The target is an EexN family lipoprotein from Enterobacterales.

Target sequence: MKKTLVTLIFIPLFLLTGCEDKYSKEWFIKNHDEMIAKYTECLLDHSWSEQICQNAKNAMKQERGQPDVEKGRKAAFDALKKQIATQKVPDLNHF

Starting antibody Fv, numbered sequentially along each chain: VH: QVQLVQSGAEVKKPGASVKVSCKASGYGFEEAFYHWVRQAPGQGLEWMGYIVPLIDKTNYHQNFKDRVTMTRDTSISTAYMELSRLRSDDTAVYYCARTLMTRDPRLVDNPWGQGTTVTVSS VL: DIVMSQSPSSLSASVGDRVTITCKSSQSLYVSSSGKNALAWYQQKPGKSPKLLIYWASSRASGVPDRFSGSGSGTDFTLTISSLQPEDFATYYCQQVYDGRTFGQGTKLEIK

A model of the two together, with the target as the first chain:
């Protein structure tokens, strides 16, 4: 009974102290698939004023050189090149 | 508050080249379009082309594509425009300008540099 | 290249006047995917860099007074200043952004 209660108290305290902000830079560093997906979304939307996009970009910068990150980065750039090349006029506001 | 700061005035002879720099402040340098626009004395604005620093993508106007090179150095947030084989009619103020592509049509960011005077005289 | 023709090349007006500047493109600037026209207006004062006034033909840029308005579609566009102020004497340029970027030749607005 008391040992189980201590475990339950520890679990709530651990959750409060271990509540890492999902989508923080530190979270993205540990979650490369989400980092690459968010980076790509931000790149194609040009939504860099959003904090989540800054976090993904800064995580990408720190994680450069790893095979999965370099592959994801190249795919994002290829998507941007295609977006620019296929636009007569972008739906994006770029005056 | 200045967001794009250009290099200083240049005096050149016909046949020379000029390289103008455009330094962006803050973050977001790589993820934008950097346009170069020139204006001869008493004349209108002439678009020369753009570079997207992140992917080294350039698009040059047909009138300049044989003589212009646009580059960047991402480590110092600086875009460059180099014009070769200068002629007297290249005398102008050269501007850089930044545009952003965004899917939010209410967001517009169009800062211009202060301009760089290039004088080509024999 | 899309050719942009402005009219008039210059005009004289008094403070308080309503001013209209026109811009015509050699081909349609209508973007079917957005339902908008790829046309911008710029203001340039002597010795200064151009300043964006209007984008997507009719949207005012941030900080631009509401006396500036843009209208038109397809190939024919208009910039209107509803009540001219002393600080509005400048040169005005239209610009297409449909395919490449092309400026009109400019319209110089002078005080009468």

All structures and binding outcomes here are computed predictions, not assay results.

Trial 1 mutates VH Leu54 to Tyr, VH Met101 to Val, VH Thr102 to His and VL Arg101 to Thr. In the starting design, the initial baseline, the leucine rests on target Leu43 and Phe77, and the methionine on target Pro90, Leu92 and His94. The threonine and arginine hydrogen-bond to the target backbone at Asn93 and His94, respectively. The variant is predicted to bind far more weakly. No reliable pose emerges to separate the effects.

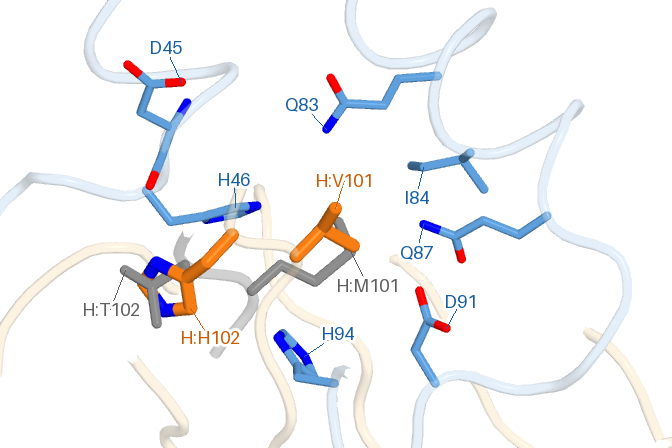
VH Met101 to Val and Thr102 to His, with old side chains gray, new ones orange, and target residues including His46 and His94 blue. Here and below, any dashes link polar atoms that lie close in one sampled model; the text follows the consensus of the predictions, so the two can differ.

Trial 2 changes VH Glu30 to Asp, VH Thr99 to Glu, VH Met101 to Leu and VL Val97 to Asp. The original glutamate has no stable partner, while the others lie along the target's tail, the threonine and valine both touching Phe95. The result is a large predicted loss. The pose is uncertain, but two carboxylates would probably be costly to bury beside a phenyl ring.

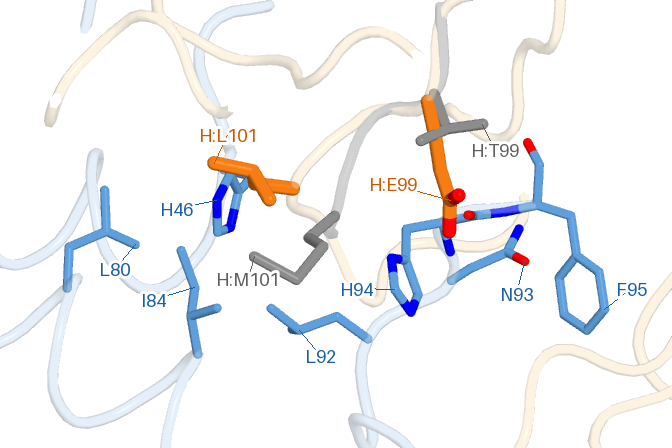
VH Met101 to Leu and Thr99 to Glu, overlaid on the baseline pose near target Leu92 and Phe95.

Trial 3 takes VH Leu54 to Ile, Arg98 to Asp, Thr99 to Leu and Met101 to Leu. Only the arginine lacks a steady contact, and the threonine meets target His94 and Phe95. These mutations are predicted to weaken binding. The pose shifts, and VH Asp98 hydrogen-bonds to target His46, but the new leucines make little contact and salt bridges to target Asp45 and Lys57 disappear. New bonds to target Tyr39 and Arg73 apparently cannot compensate.

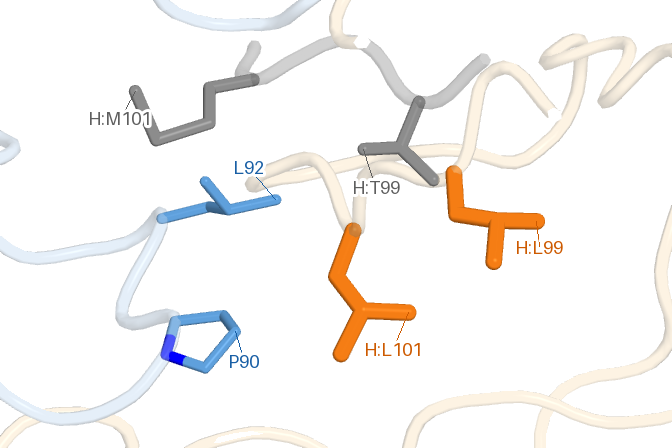
VH Met101 to Leu and Thr99 to Leu near target Pro90 and Leu92, with the baseline overlaid on the new pose.

Trial 4 mutates VH Glu31 to Ile, Thr99 to Gln and Leu107 to Pro. The glutamate pairs with target Lys57, the threonine touches the tail, and the leucine's backbone bonds to target Asn93. The variant is expected to be a much weaker binder. Its placement is unresolved, though the lost charge and proline's backbone constraints could both contribute.

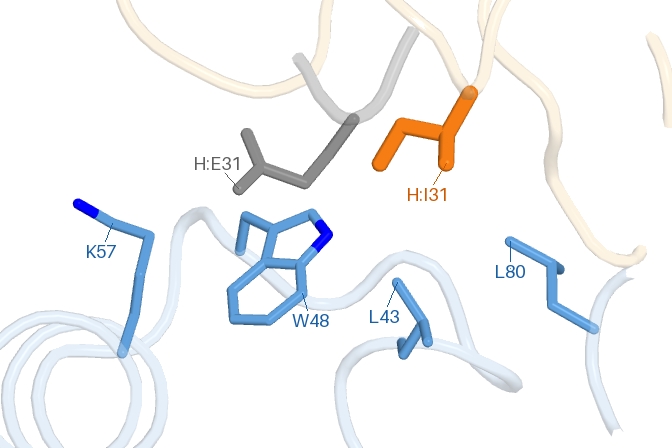
VH Glu31 to Ile near target Trp48 and Lys57.

Trial 5 combines VH Val108 to Tyr with VL Val31 to Lys, Val97 to Phe and Asp99 to Glu. The VL valines contact target Val89 and Phe95, respectively, while the other two residues only graze the target. A predicted loss follows, with no dependable structure to explain it.

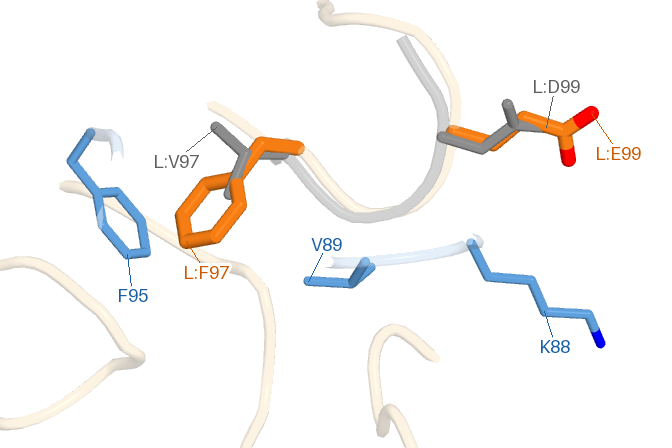
VL Val97 to Phe and Asp99 to Glu, overlaid on the baseline pose near target Lys88 and Phe95.

Trial 6 changes VH Leu54 to His, Ile55 to Leu and Pro105 to Ala. The first two share target Phe77, and the proline brushes target Asn93. This design is predicted to bind more weakly. Its contacts are uncertain, but polar histidine may suit that hydrophobic patch poorly.

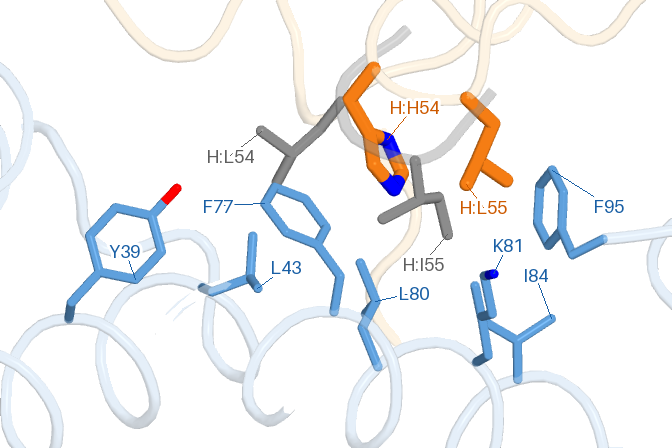
VH Ile55 to Leu and Leu54 to His near target Leu43, Phe77 and Leu80.

Trial 7 joins VH Thr102 to Gln with VL Trp56 to Leu and Arg101 to Ala. The tryptophan spans target Val89 and Phe95, and the others bond to the tail's backbone. The set is predicted to weaken binding. Lost aromatic surface is a possible cause, though no clear pose supports it.

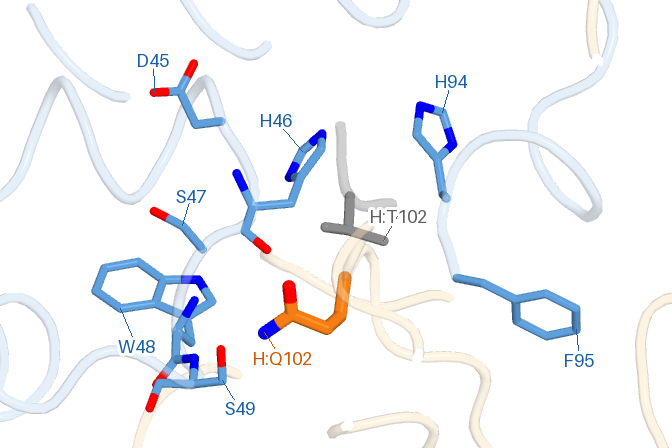
VH Thr102 to Gln near target His46 and His94.

Trial 8 mutates VH Val52 to Lys, VH Leu54 to Ser and VL Tyr98 to Ala. The valine skims target Ile84, the leucine meets target Leu43 and Phe77, and the tyrosine leans on target Lys88. The predicted loss is large. The geometry is unsettled, but polar replacements plausibly sacrifice hydrophobic packing against the helices.

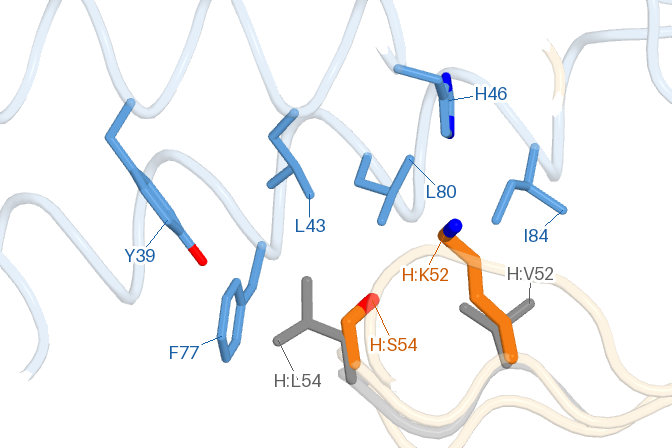
VH Leu54 to Ser and Val52 to Lys, overlaid on the baseline pose near target Phe77 and Ile84.

Trial 9 takes VH Leu54 to Pro, Arg103 to Gly and Asn110 to Val, plus VL Asp99 to Arg. Besides the leucine's helix contacts, the original residues provide a salt bridge to target Asp45, a hydrogen bond to target Phe95 and a glancing contact with target Lys88. The variant is predicted to bind far more weakly. It cannot be placed reliably, but neither glycine nor valine can reproduce those polar side-chain bonds.

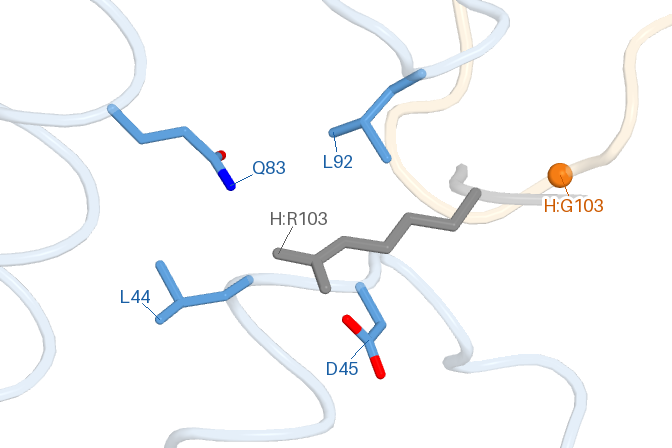
VH Arg103 to Gly, overlaid on the baseline pose near target Asp45 and Leu92.

Trial 10 changes VL Tyr55 to Phe, Asp99 to Glu and Arg101 to Ile. The originals touch target Phe95, Lys88 (faintly) and the His94 backbone, respectively. A weaker binder is expected. Without a trustworthy pose, the cause stays open.

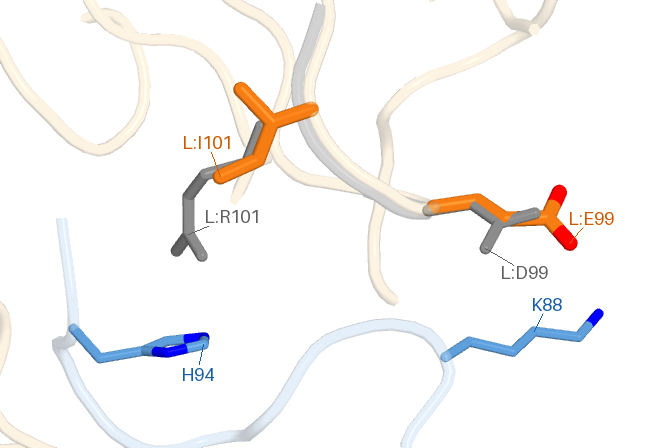
VL Arg101 to Ile and Asp99 to Glu, overlaid on the baseline pose near target Lys88 and His94.

Trial 11 mutates VH Thr99 to Ser, Met101 to Leu, Thr102 to Ser and Leu107 to Glu, all CDR-H3 residues that hold the target between Pro90 and Phe95. The outcome is a predicted loss. New contacts are undetermined, though the loop may fit the tail less closely.

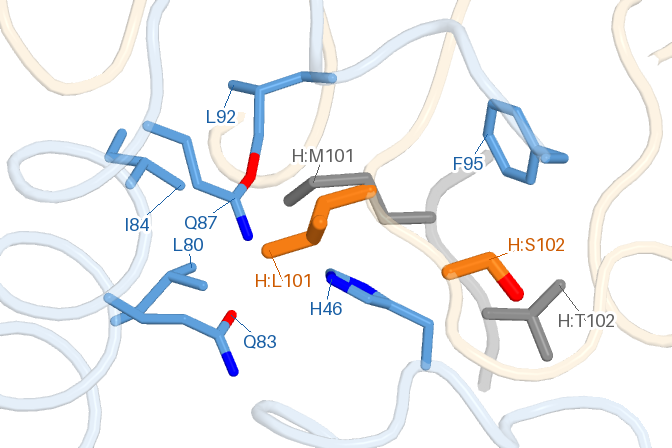
VH Met101 to Leu and Thr102 to Ser near target His46 and Leu92.

Trial 12 takes VH Glu31 to Ile, VH Val108 to Ser and VL Arg101 to Trp. The glutamate engages target Trp48 and Lys57, the valine grazes target Asn93, and the arginine bonds to target His94. The combination is predicted to weaken binding. No firm pose results, but losing the salt bridge may matter, as in trial 4.

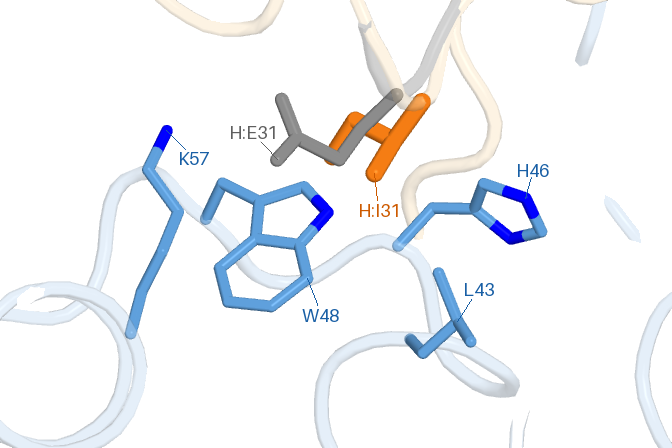
VH Glu31 to Ile, overlaid on the baseline pose near target Trp48 and Lys57.

Trial 13 changes VH Arg98 to Val, VH Thr102 to His, VL Ser33 to Leu and VL Asp99 to Trp. Only the threonine has a firm contact, its backbone bond to target Asn93. A much weaker binder is expected. The pose is unresolved, and the old contacts do not explain so large an effect.

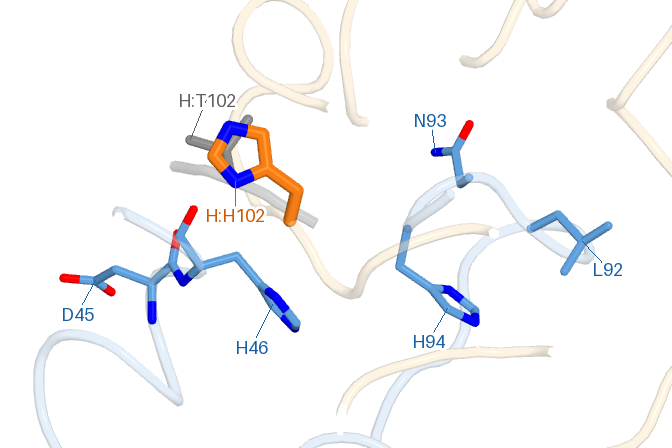
VH Thr102 to His near target Leu92, Asn93 and His94.

Trial 14, still from the starting design, mutates VH Lys57 to Tyr, Thr99 to Gln and Leu100 to Val. The lysine rests on target Ile84, the threonine on target His94 and Phe95, and the leucine hardly reaches the tail. The variant is predicted to bind far more tightly and becomes the baseline.

In a shifted pose, VH Tyr57 covers target Lys81 and Ile84. VH Gln99 hydrogen-bonds to the backbone of target Asn93, and the VH Val100 backbone also bonds to that residue. Target Phe95 now lies against VH His35, Ala97 and Gln99. Broader helix coverage and a reseated tail probably outweigh the lost contacts, including the salt bridge to target Asp45. No mutation earns sole credit, and the same glutamine appears in trial 4's predicted loss.

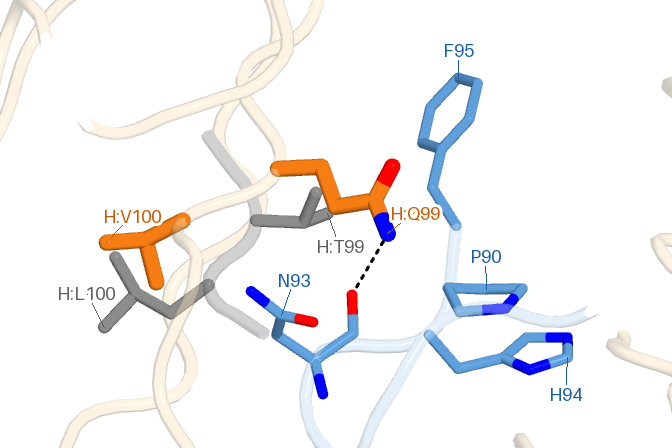
VH Thr99 to Gln and Leu100 to Val near target Asn93, His94 and Phe95.

Trial 15 takes VH Val100 to Ala, VH Thr102 to Ser, VL Ala38 to Ser and VL Tyr98 to Phe. The valine bonds to target Asn93, the alanine touches target Val89, and the others are now peripheral. Predicted binding is essentially unchanged, so the baseline stays. All four replacements make faint contact at most, suggesting that these positions contribute little in this pose.

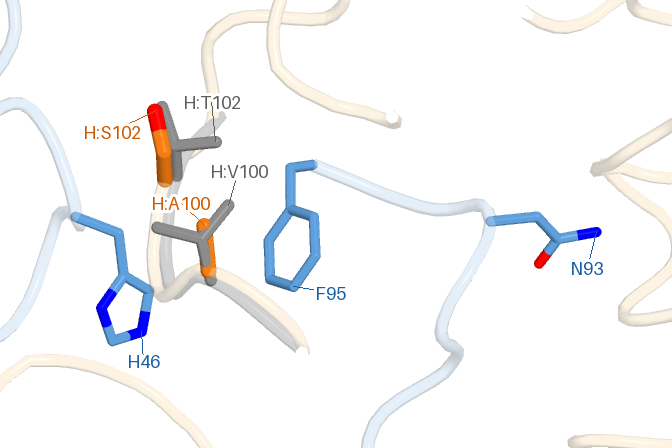
VH Thr102 to Ser and Val100 to Ala near target His46 and Asn93.

Trial 16 changes VH Ile55 to Val, Gln99 to Glu, Met101 to Leu and Thr102 to Ser. The isoleucine covers target Phe77, Leu80 and Lys81, the glutamine holds target Asn93 and Phe95, and the other two sit by target His46. This brings a predicted loss. Valine and leucine keep their predecessors' partners, but glutamate moves to target Leu92, and target Phe95 loses its packing against VH His35 and Ala97. Although the serine gains a backbone bond to target His94, the added charge may unsettle the tail.

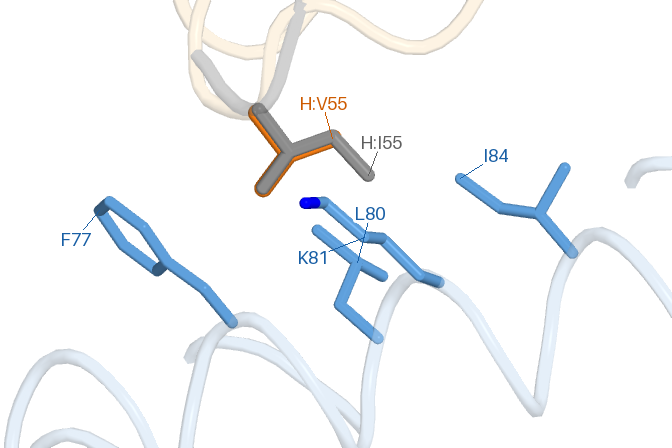
VH Ile55 to Val near target Phe77, Leu80 and Lys81.

Trial 17 mutates VH Phe29 to Asp, VH Leu107 to Arg, VL Val97 to Tyr and VL Arg101 to Ile. The phenylalanine has no lasting contact, the leucine brushes target Ser49, the valine meets target His94, and the arginine bonds to the backbone of target Phe95. The mutations are predicted to strengthen binding and are kept.

VH Asp29 takes over the salt bridge to target Lys57 from VH Glu31, which now hydrogen-bonds to target His46 and Trp48. VH Arg107 rests on target Ser49, VL Tyr97 spans target Val89 and His94, and VL Ile101 gives target Phe95 a nonpolar neighbor. The gain may come from both the polar network and closer packing around the tail. Context seems important, since the same isoleucine accompanies a predicted loss in trial 10.

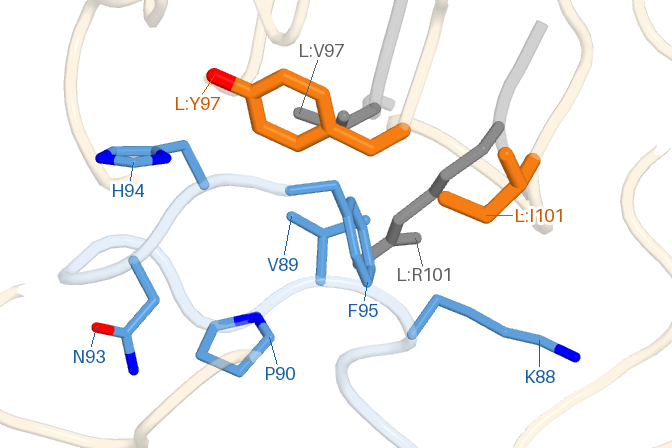
VL Val97 to Tyr and Arg101 to Ile near target Val89, His94 and Phe95.

The best design carries the mutations of trials 14 and 17 and is predicted to bind far more tightly than the start: VH: QVQLVQSGAEVKKPGASVKVSCKASGYGDEEAFYHWVRQAPGQGLEWMGYIVPLIDYTNYHQNFKDRVTMTRDTSISTAYMELSRLRSDDTAVYYCARQVMTRDPRRVDNPWGQGTTVTVSS VL: DIVMSQSPSSLSASVGDRVTITCKSSQSLYVSSSGKNALAWYQQKPGKSPKLLIYWASSRASGVPDRFSGSGSGTDFTLTISSLQPEDFATYYCQQYYDGITFGQGTKLEIK

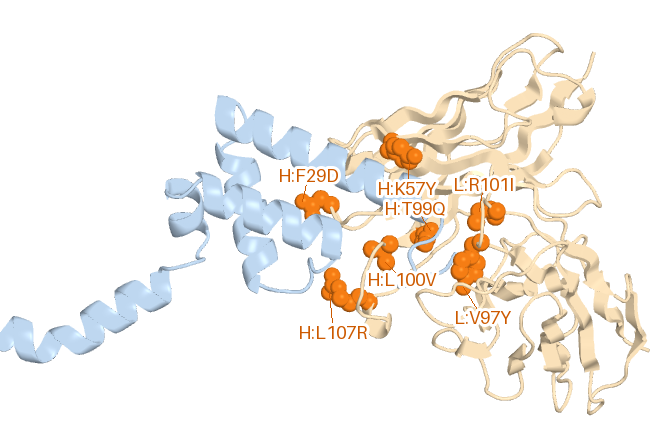
The final complex, with the target pale blue, the binder pale orange and the mutated side chains as orange spheres.

The predictions favor a binder that encloses the target's tail. Target Phe95 takes ring and aliphatic neighbors at VH His35 and VL Ile101, while target Val89 and His94 take the aromatic cluster of VL Tyr55, Trp56 and Tyr97. Neutral polar groups at VH Gln99, VH Asn110 and VL Tyr42 supply hydrogen bonds. Along the target helix from Phe77 to Ile84, the models favor hydrophobic or aromatic side chains at VH Phe33, Leu54, Ile55 and Tyr57. Acids fit at VH Asp29 and Glu31, facing target Lys57, His46 and Trp48.

The predictions argue against acid at VH position 99, polar residues at VH position 54 and a hydrophobic replacement for VH Glu31. Because every trial combines mutations, each of these preferences remains an inference.